The target is an antitoxin Xre/MbcA/ParS-like toxin-binding domain-containing protein from Verrucomicrobiota.

Target sequence: MTKVTESPATVYQATPRTIKSGPALMEWRRERGISRKLFAEMADFSERKLATYEKAMDIPEKVQRPITETVHLIQALTDLAGDSEALADWLHTPNPAFGKATPISLITAGESHQLWEMVHQLRQGTFQ

Starting minibinder: MKLSKKEIKKELEKIAKKYLKKAKKAKSDEEFLSLVEQSVKEINEYFPSKGRSRFIFKVYNKMIREYNKNQQ

Computed backbone of the complex, before any changes:
Amino acid sequence: MTKVTESPATVYQATPRTIKSGPALMEWRRERGISRKLFAEMADFSERKLATYEKAMDIPEKVQRPITETVHLIQALTDLAGDSEALADWLHTPNPAFGKATPISLITAGESHQLWEMVHQLRQGTFQ
Amino acid sequence: MKLSKKEIKKELEKIAKKYLKKAKKAKSDEEFLSLVEQSVKEINEYFPSKGRSRFIFKVYNKMIREYNKNQQ
């Protein structure tokens, strides 16, 4: 019935390895202030499709991988940005490191590895 | 001999202000990115590994905003 085995710190900061329930996904993103619009944009779904997935007790297997990948990228970027508003602003701001492309456009173009590279560099205390 | 936590915070704020001013005046993407790299090196001198990536990202985002204002 209840899942209270996880420590409060893990629940508060931890991102699940996989989110299989639509309501769990909705709660995960709401806790972090991530709008449905932003999540759908990053996952390359329509907002309507994401709303459908969030109502499903079981997220369809065919989209579990893209959803999980998006969840992990959001977590990594939010850890750097400090909050969802800063993340959203950064995602939609032309960035000289990406040839003035917006980070969100890199995600939709299938180039999210460039964002991961930046995450890894900043975690190491480097740039370029 | 080491700087206190309060002193480190003051130094980091000075570094941030310095690079925001420089970013405002940068005349090319190449100059801007060089300033970001320099800012990361200076910040690293004051931080152990914890927490510095968030501070670096915060300064970087502020630098982008200042630079972009100047590019219109």
């Amino acid at each position: 019935m209840t899942k209270v085995t996880e420590s409060p710190a893990t629940v508060y900061q931890a991102t699940p390895r996989t989110i299989k329930s639509g309501p769990a996904l909705m709660e995960w993103r709401r806790e972090r202030g991530i709008s449905r619009k932003l999540f759908a944009e990053m996952a390359d779904f329509s907002e309507r499709k994401l709303a459908t997935y969030e109502k499903a007790m079981d997220i369809p297997e065919k989209v579990q991988r893209p959803i999980t990948e998006t969840v992990h990228l959001i977590q990594a970027l939010t850890d750097l940005a400090g909050d969802s508003e800063a993340l959203a602003d950064w995602l939609h701001t032309p960035n000289p490191a990406f040839g003035k492309a917006t980070p969100i456009s890199l995600i939709t173009a299938g180039e999210s590895h460039q964002l991961w590279e930046m995450v890894h560099q900043l975690r190491q205390g480097t740039f370029q | 001999m080491k700087l206190s936590k309060k002193e480190i915070k003051k130094e980091l704020e000075k570094i941030a202000k310095k690079y925001l001013k420089k970013a405002k005046k940068a005349k090319s993407d190449e100059e801007f990115l060089s300033l970001v790299e320099q800012s990361v090196k200076e910040i690293n001198e004051y931080f152990p590994s914890k927490g510095r990536s968030r501070f670096i990202f915060k300064v970087y985002n502020k630098m982008i905003r200042e630079y972009n204002k100047n590019q219109q």

All structures and binding effects described here are computed, and none has been measured.

## Variant 1

The binder mutations Leu33Tyr and Phe57Tyr sharply reduce predicted binding relative to the starting design. Leu33, on helix 2, normally rests on the target's Pro96, Ala97 and Phe127, while Phe57, on helix 3, sits among its Leu80, Ala81, Trp90 and Leu122. The variant cannot be placed reliably on the target. A hydroxyl may be costly to bury at either nonpolar site, though the two effects cannot be separated.

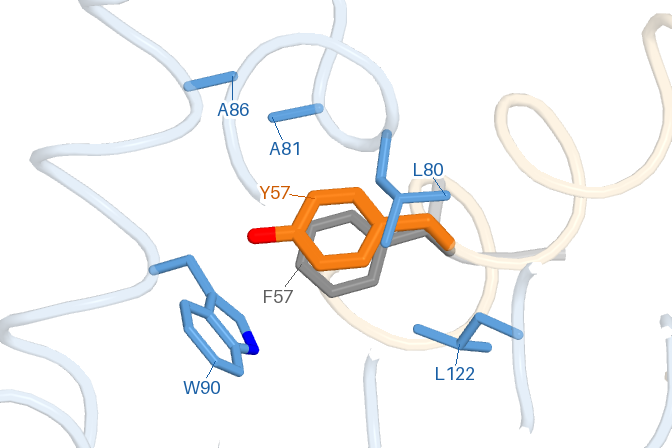
Phe57Tyr near target Leu80, Trp90 and Leu122, with the old side chain gray, the new one orange and target residues blue. These views use one predicted model apiece and draw its polar contacts as dashes; the text follows the consensus of the predictions, so the two can differ.

## Variant 2

With Asp29Asn, Leu33Tyr and Glu37Val, all on helix 2, the binder underperforms badly in silico. Asn29 still lies against target Pro96 but lacks the charge for Asp29's salt bridge to target Lys100. Tyr33 trades leucine's nonpolar packing for a hydrogen bond to target Gln121, probably a poor exchange. Position 37 only grazes target Phe127 with either side chain.

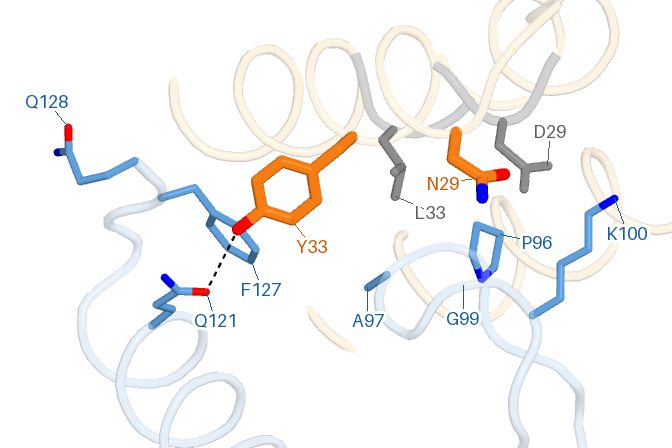
Leu33Tyr and Asp29Asn with target Pro96, Lys100, Gln121 and Phe127.

## Variant 3

Ser53Asn and Arg65Asn, on helix 3, are predicted to be very damaging together. Asn53 gains contact with target Arg123, but the short, neutral Asn65 gives up the salt bridge to target Asp89. The binder's Leu33 and Val40 also lose hold of target Phe127 and Thr126, respectively, so the cost may be spread over both helices.

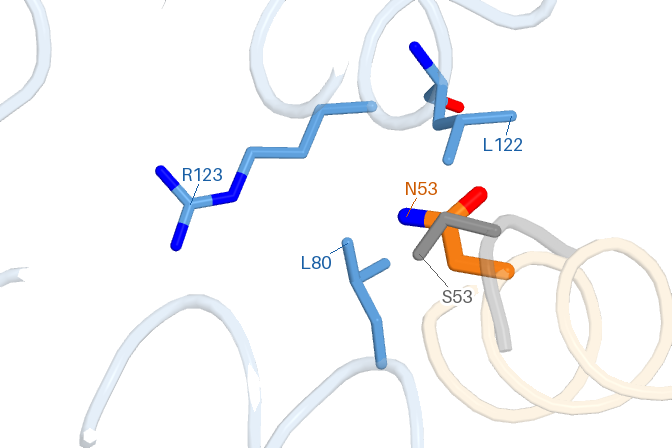
Ser53Asn beside target Leu80, Leu122 and Arg123.

## Variant 4

Pairing Asp29Ser with Glu37Gly greatly reduces predicted binding. The salt bridge to target Lys100 disappears again, and Ser29 hardly reaches target Pro96, which binder Leu33 also leaves. This suggests the acid at 29 matters, although glycine at 37 could contribute by making helix 2 less stable.

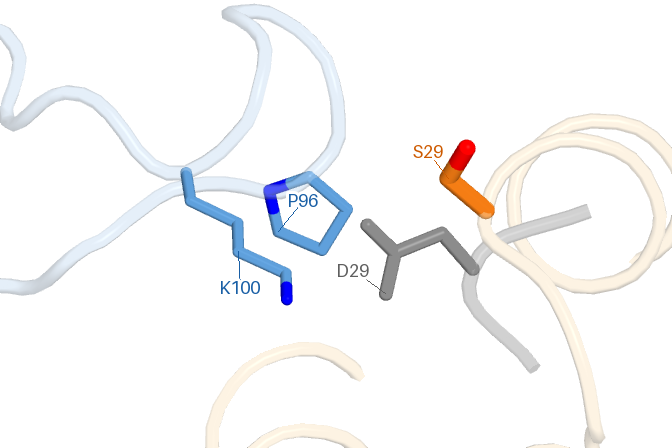
Asp29Ser beside target Pro96 and Lys100.

## Variant 5

Tyr60Met with Asn68Phe improves predicted binding, and this variant becomes the running best. Met60 keeps tyrosine's contact with target Phe127 but gives up target Met118 and the hydrogen bond to target Asn95. Phe68 replaces a hydrogen bond to the target's Pro94 backbone with packing across its Pro94, Pro96 and Lys100. The flexible methionine may fit more easily, or the new ring may cover useful surface. Both mutations are carried forward.

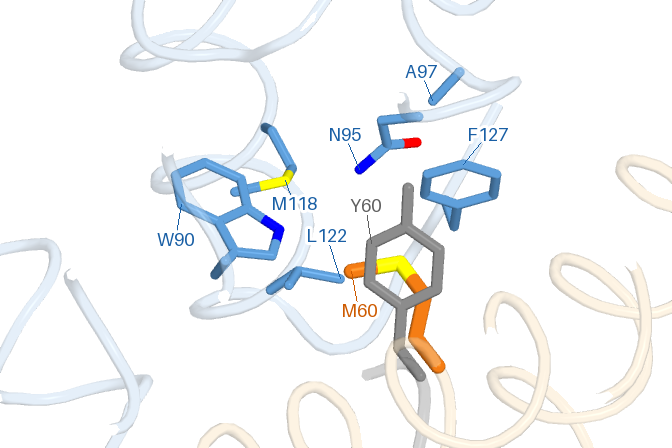
Tyr60Met among target Asn95, Met118 and Phe127.

## Variant 6

Adding Phe57Met, Ile64Ala and Arg65Glu makes the binder underperform the running best by a wide margin in silico. No dependable binding mode emerges, so only the old contacts offer clues. Methionine removes the ring from the hydrophobic patch around target Trp90, alanine shortens a side chain that touched target Pro96, and glutamate would put a like charge beside target Asp89.

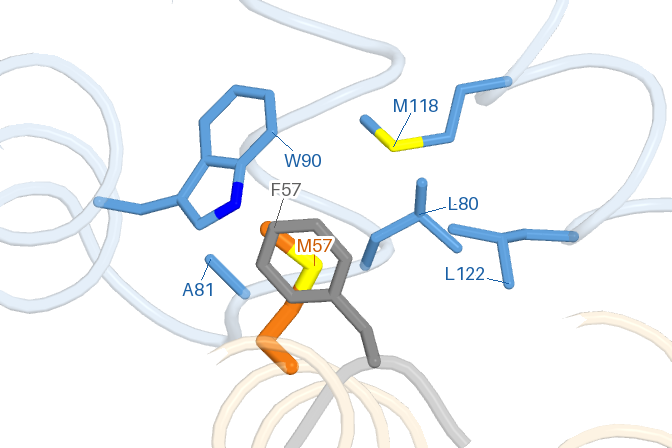
Phe57Met with target Leu80, Trp90, Met118 and Leu122.

## Variant 7

The combination of Leu33Gly, Asn61Glu and Ile64Leu is predicted to be severely damaging, and the modelled complex is too uncertain to interpret. Glycine removes the side chain that covered target Pro96, Ala97 and Phe127. Asn61 had a hydrogen bond to target Trp90, and glutamate there might be repelled by target Asp89. Ile64Leu, next to target Pro96, is chemically the mildest change.

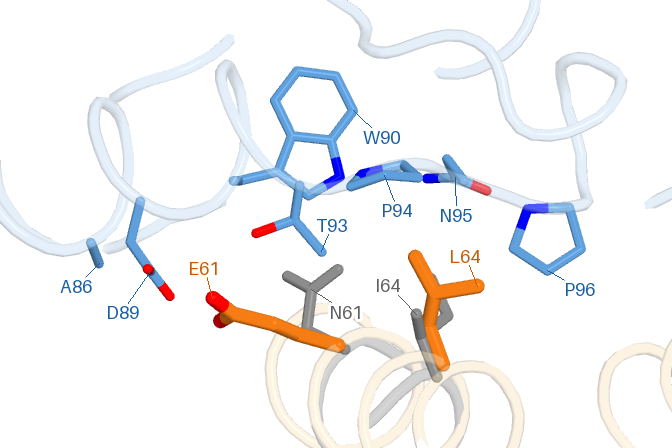
Ile64Leu and Asn61Glu, laid onto the earlier design's pose, near target Asp89, Trp90 and Pro96.

## Variant 8

Arg54Lys and Asn61His leave predicted binding essentially unchanged, so neither is kept. Lys54 loses arginine's hydrogen bond to the target's Asp79 backbone and its packing against Gly82. His61 exchanges the hydrogen bond to target Trp90 for one to target Asp89, while lying against the target's Trp90 and Thr93. A gain at 61 may offset a loss at 54, or both may be nearly neutral.

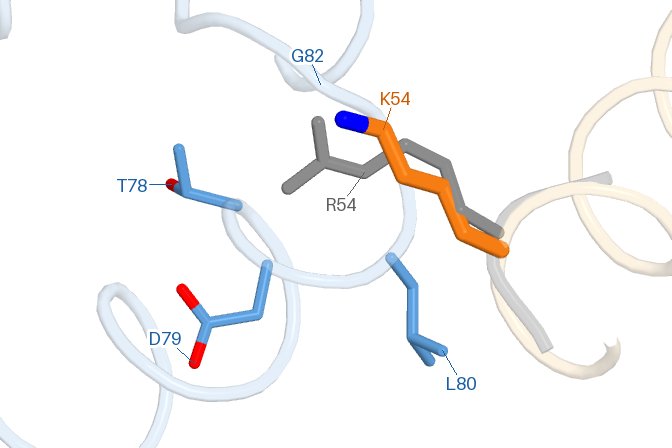
Arg54Lys beside target Asp79, Leu80 and Gly82.

## Variant 9

Phe32Leu with Lys50Arg is predicted to be tolerated, without displacing the running best. Leucine reaches target Pro96 as phenylalanine did, so position 32 apparently does not need an aromatic ring. Lys50 only brushed target Arg123, and arginine there finds no lasting partner.

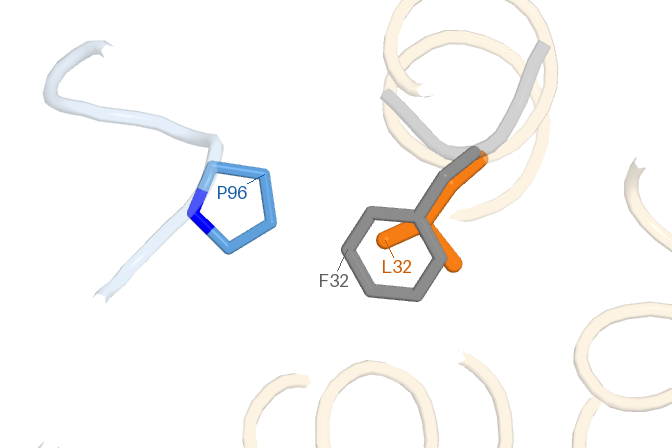
Phe32Leu against target Pro96.

## Variant 10

After Lys50Tyr and Arg65Lys, predicted binding is about the same and the running best stands. Tyr50 makes no consistent contact with the target. Lys65 preserves the salt bridge to target Asp89, which, alongside the asparagine and glutamate variants, suggests that positive charge is the useful feature at 65.

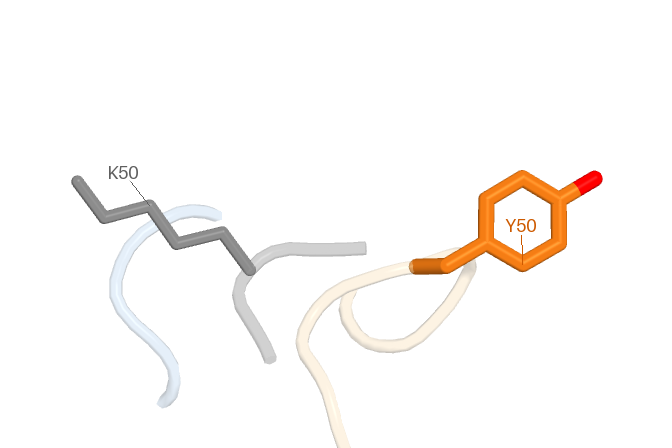
Lys50Tyr, with the old binder laid onto the new pose and no target residue close enough to draw.

## Variant 11

Phe57Pro, Tyr67Gln and Gln71Met together reduce predicted binding steeply, leaving no trustworthy pose. Proline is the main suspect, since it removes the ring from the patch around target Trp90 and tends to break helices. However, Tyr67 also had a contact to lose, with target Pro96, whereas Gln71 scarcely reached target Lys100.

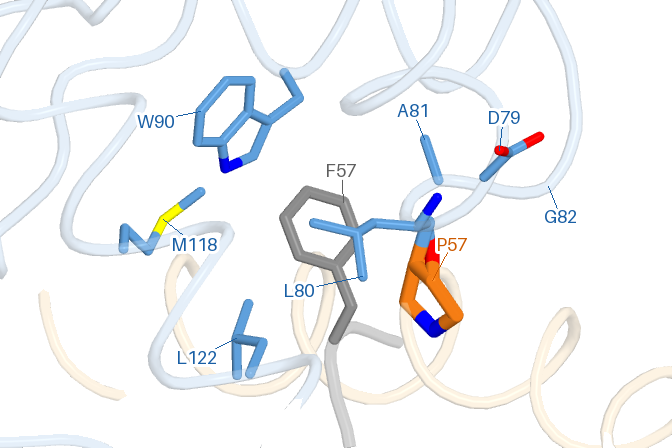
Phe57Pro among target Leu80, Trp90, Met118 and Leu122.

## Variant 12

A binder carrying Val40Ala and Arg54Tyr strongly underperforms in silico. Val40 spanned the target's Gly125, Thr126 and Phe127, and the smaller alanine only skims the last of these. Tyr54 lies against target Pro8, Ala81 and Gly82 but lacks the hydrogen bond to the target's Asp79 backbone. The binder shifts, and its new contacts with target Val4 and Leu122 evidently do not compensate.

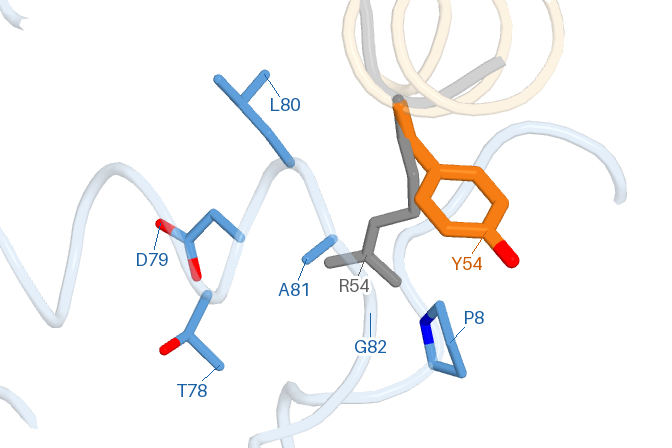
Arg54Tyr with target Pro8, Asp79, Ala81 and Gly82.

## Variant 13

Ser53Ala, Ile64Thr and Phe68Asn are predicted to be tolerated as a set, and are not carried forward. Ala53 settles against target Leu122, Thr64 contacts target Asn95 in place of Pro96, and Asn68 recovers its hydrogen bond to the target's Pro94 backbone. The ring at 68 thus looks dispensable, hinting that Met60 mattered in variant 5, though the accompanying mutations could mask a loss.

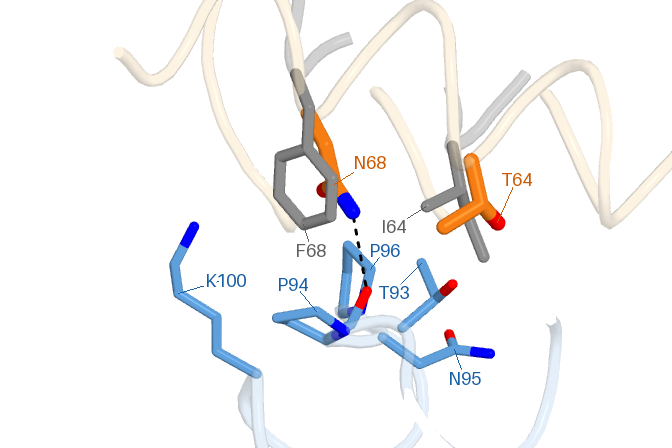
Phe68Asn and Ile64Thr near target Pro94, Asn95 and Pro96.

## Variant 14

With Lys50Glu, Ser53Tyr and Arg54Leu, predicted binding is much reduced. Tyr53 touches the target's Leu80, Leu122 and Arg123 and hydrogen-bonds to the Arg123 backbone, while Glu50 has no stable partner. Meanwhile, Leu54 cannot hydrogen-bond to target Asp79 as arginine did, and binder Phe57 loses target Met118 and Leu122. The bulky tyrosine may be making its contacts at Phe57's expense.

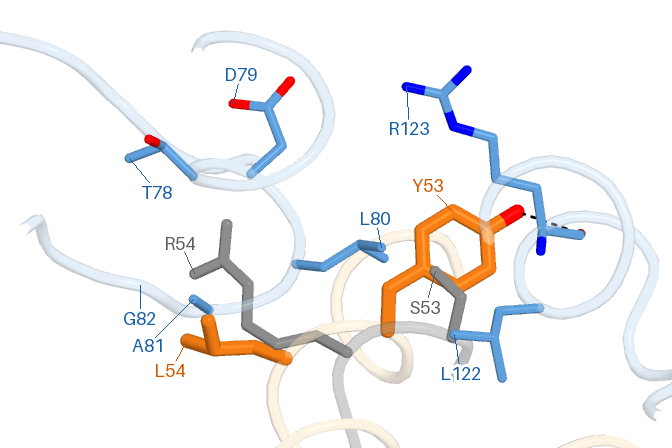
Arg54Leu and Ser53Tyr with target Asp79, Gly82, Leu122 and Arg123.

## Variant 15

Introducing Phe32Asn, Lys50Asp and Phe57Met is predicted to be highly damaging. As in the other variants that replace Phe57, no credible complex results, so methionine may be a poor substitute for the flat ring. Asn32 also puts a polar group where a hydrophobic one met target Pro96. Position 50 had little contact to lose.

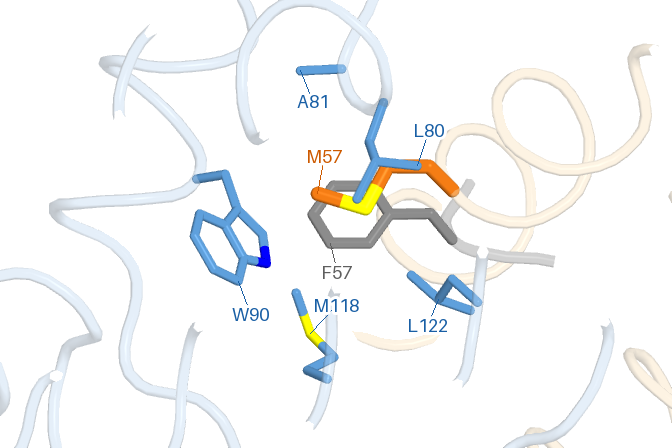
Phe57Met beside target Leu80, Ala81, Trp90 and Leu122.

## Variant 16

Val40His with Phe68Tyr underperforms the running best in silico. Tyr68 seems well accommodated, touching target Pro94 and Pro96 and hydrogen-bonding to the former's backbone. His40, however, retains only target Phe127, and as the binder shifts, its Leu33, Val36 and Met60 all come off that ring. A larger, polar side chain at 40 is therefore the likelier cause.

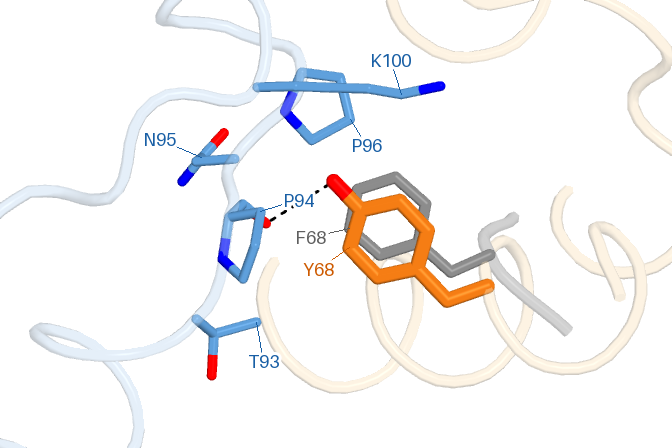
Phe68Tyr near target Pro94, Pro96 and Lys100.

## Variant 17

Asp29Val, Asn44Gly and Arg54His bring a large reduction in predicted binding, with no well-defined pose. Each replaces an interacting side chain: Asp29 paired with target Lys100, Asn44 rested on target Gly125, and Arg54 reached the target's Asp79 backbone. Any or all of these changes could be responsible.

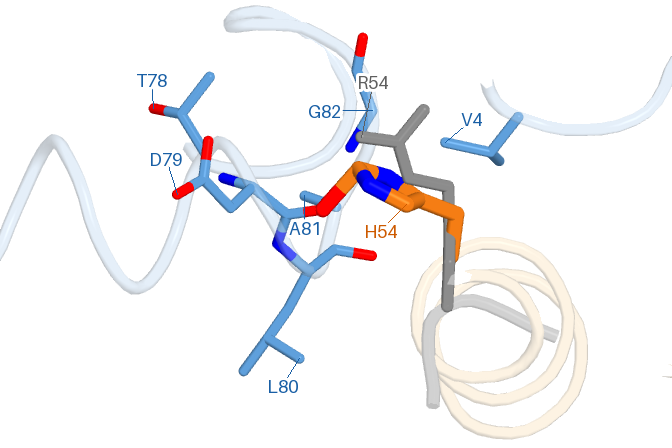
Arg54His near target Asp79, Leu80 and Gly82.

## Variant 18

Combining Ile56Ala, Asn61His and Phe68Asn gives a variant that outperforms the running best in silico and takes its place. His61 again hydrogen-bonds to target Asp89 and leans on target Trp90 and Thr93, this time with binder Arg54 intact. Asn68 regains the target's Pro94 backbone. Ala56 has no regular contact, but binder Val40 now reaches target Leu122, perhaps because trimming Ile56 makes room. No mutation can be credited alone.

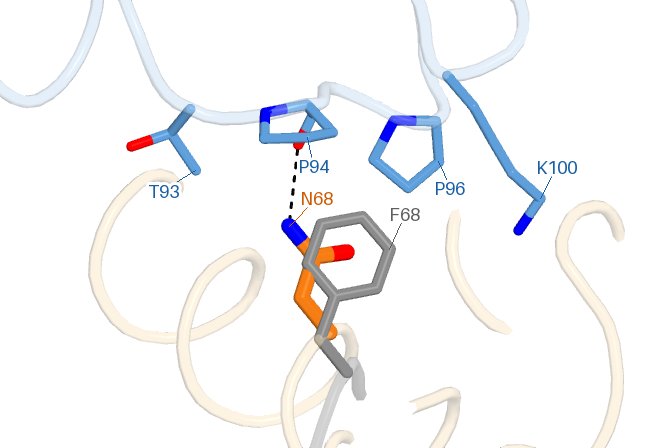
Phe68Asn beside target Thr93, Pro94, Pro96 and Lys100.

## Variant 19

On the new running best, Phe32Leu, Val40Ile and Phe55Asp leave predicted binding about unchanged and are not adopted. Leu32 again meets target Pro96, and Ile40 covers the target's Leu122, Gly125, Thr126 and Phe127 just as the similarly branched valine did. Position 55 has no persistent target contact, which probably explains why it accepts a charge.

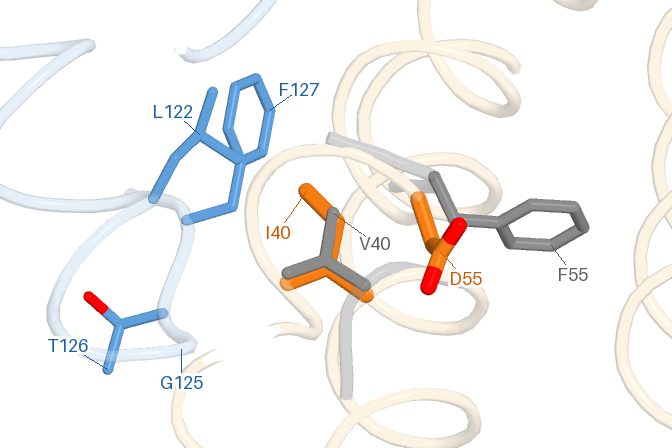
Val40Ile and Phe55Asp, with target Leu122, Gly125, Thr126 and Phe127.

## The overall best

Variant 18 is the best design, with a confidently modelled interface and greatly improved predicted binding over the start. It carries Ile56Ala, Tyr60Met and Asn61His, with position 68 back at its original asparagine.

Final sequence: MKLSKKEIKKELEKIAKKYLKKAKKAKSDEEFLSLVEQSVKEINEYFPSKGRSRFAFKVMHKMIREYNKNQQ

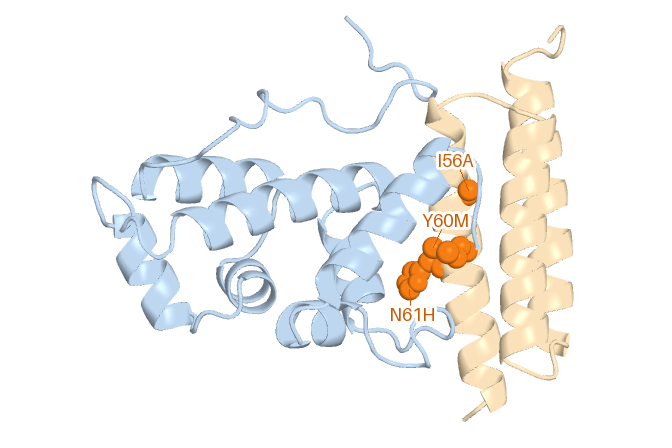
The final complex, with the target pale blue, the binder pale orange and side chains that differ from the start as orange spheres.

## What this target wants

Every variant changes several residues, so preferences at single positions are inferences. The predictions favor two hydrophobic anchors. One is binder Phe57, set among the target's Leu80, Ala81, Trp90, Met118 and Leu122. The other is the binder's Leu33, Val36, Val40 and Met60, gathered around target Phe127, with isoleucine also acceptable at 40. Nearby, either phenylalanine or leucine at binder position 32 can cover target Pro96.

Around these, the predictions favor an acid at 29 for target Lys100, arginine or lysine at 65 for target Asp89, and a long basic side chain at 54 near the target's Asp79 backbone. Histidine at 61 suits target Asp89 and Trp90, while either asparagine or phenylalanine at 68 can engage target Pro94. Binder positions 50, 55 and 56 appear to allow more freedom.

The computed outcomes argue against replacing Phe57, removing the charges at 29, 54 or 65, putting tyrosine or glycine at 33, or putting alanine or histidine at 40. New contacts at the edge seem to be worth little when they pull the hydrophobic anchors out of place.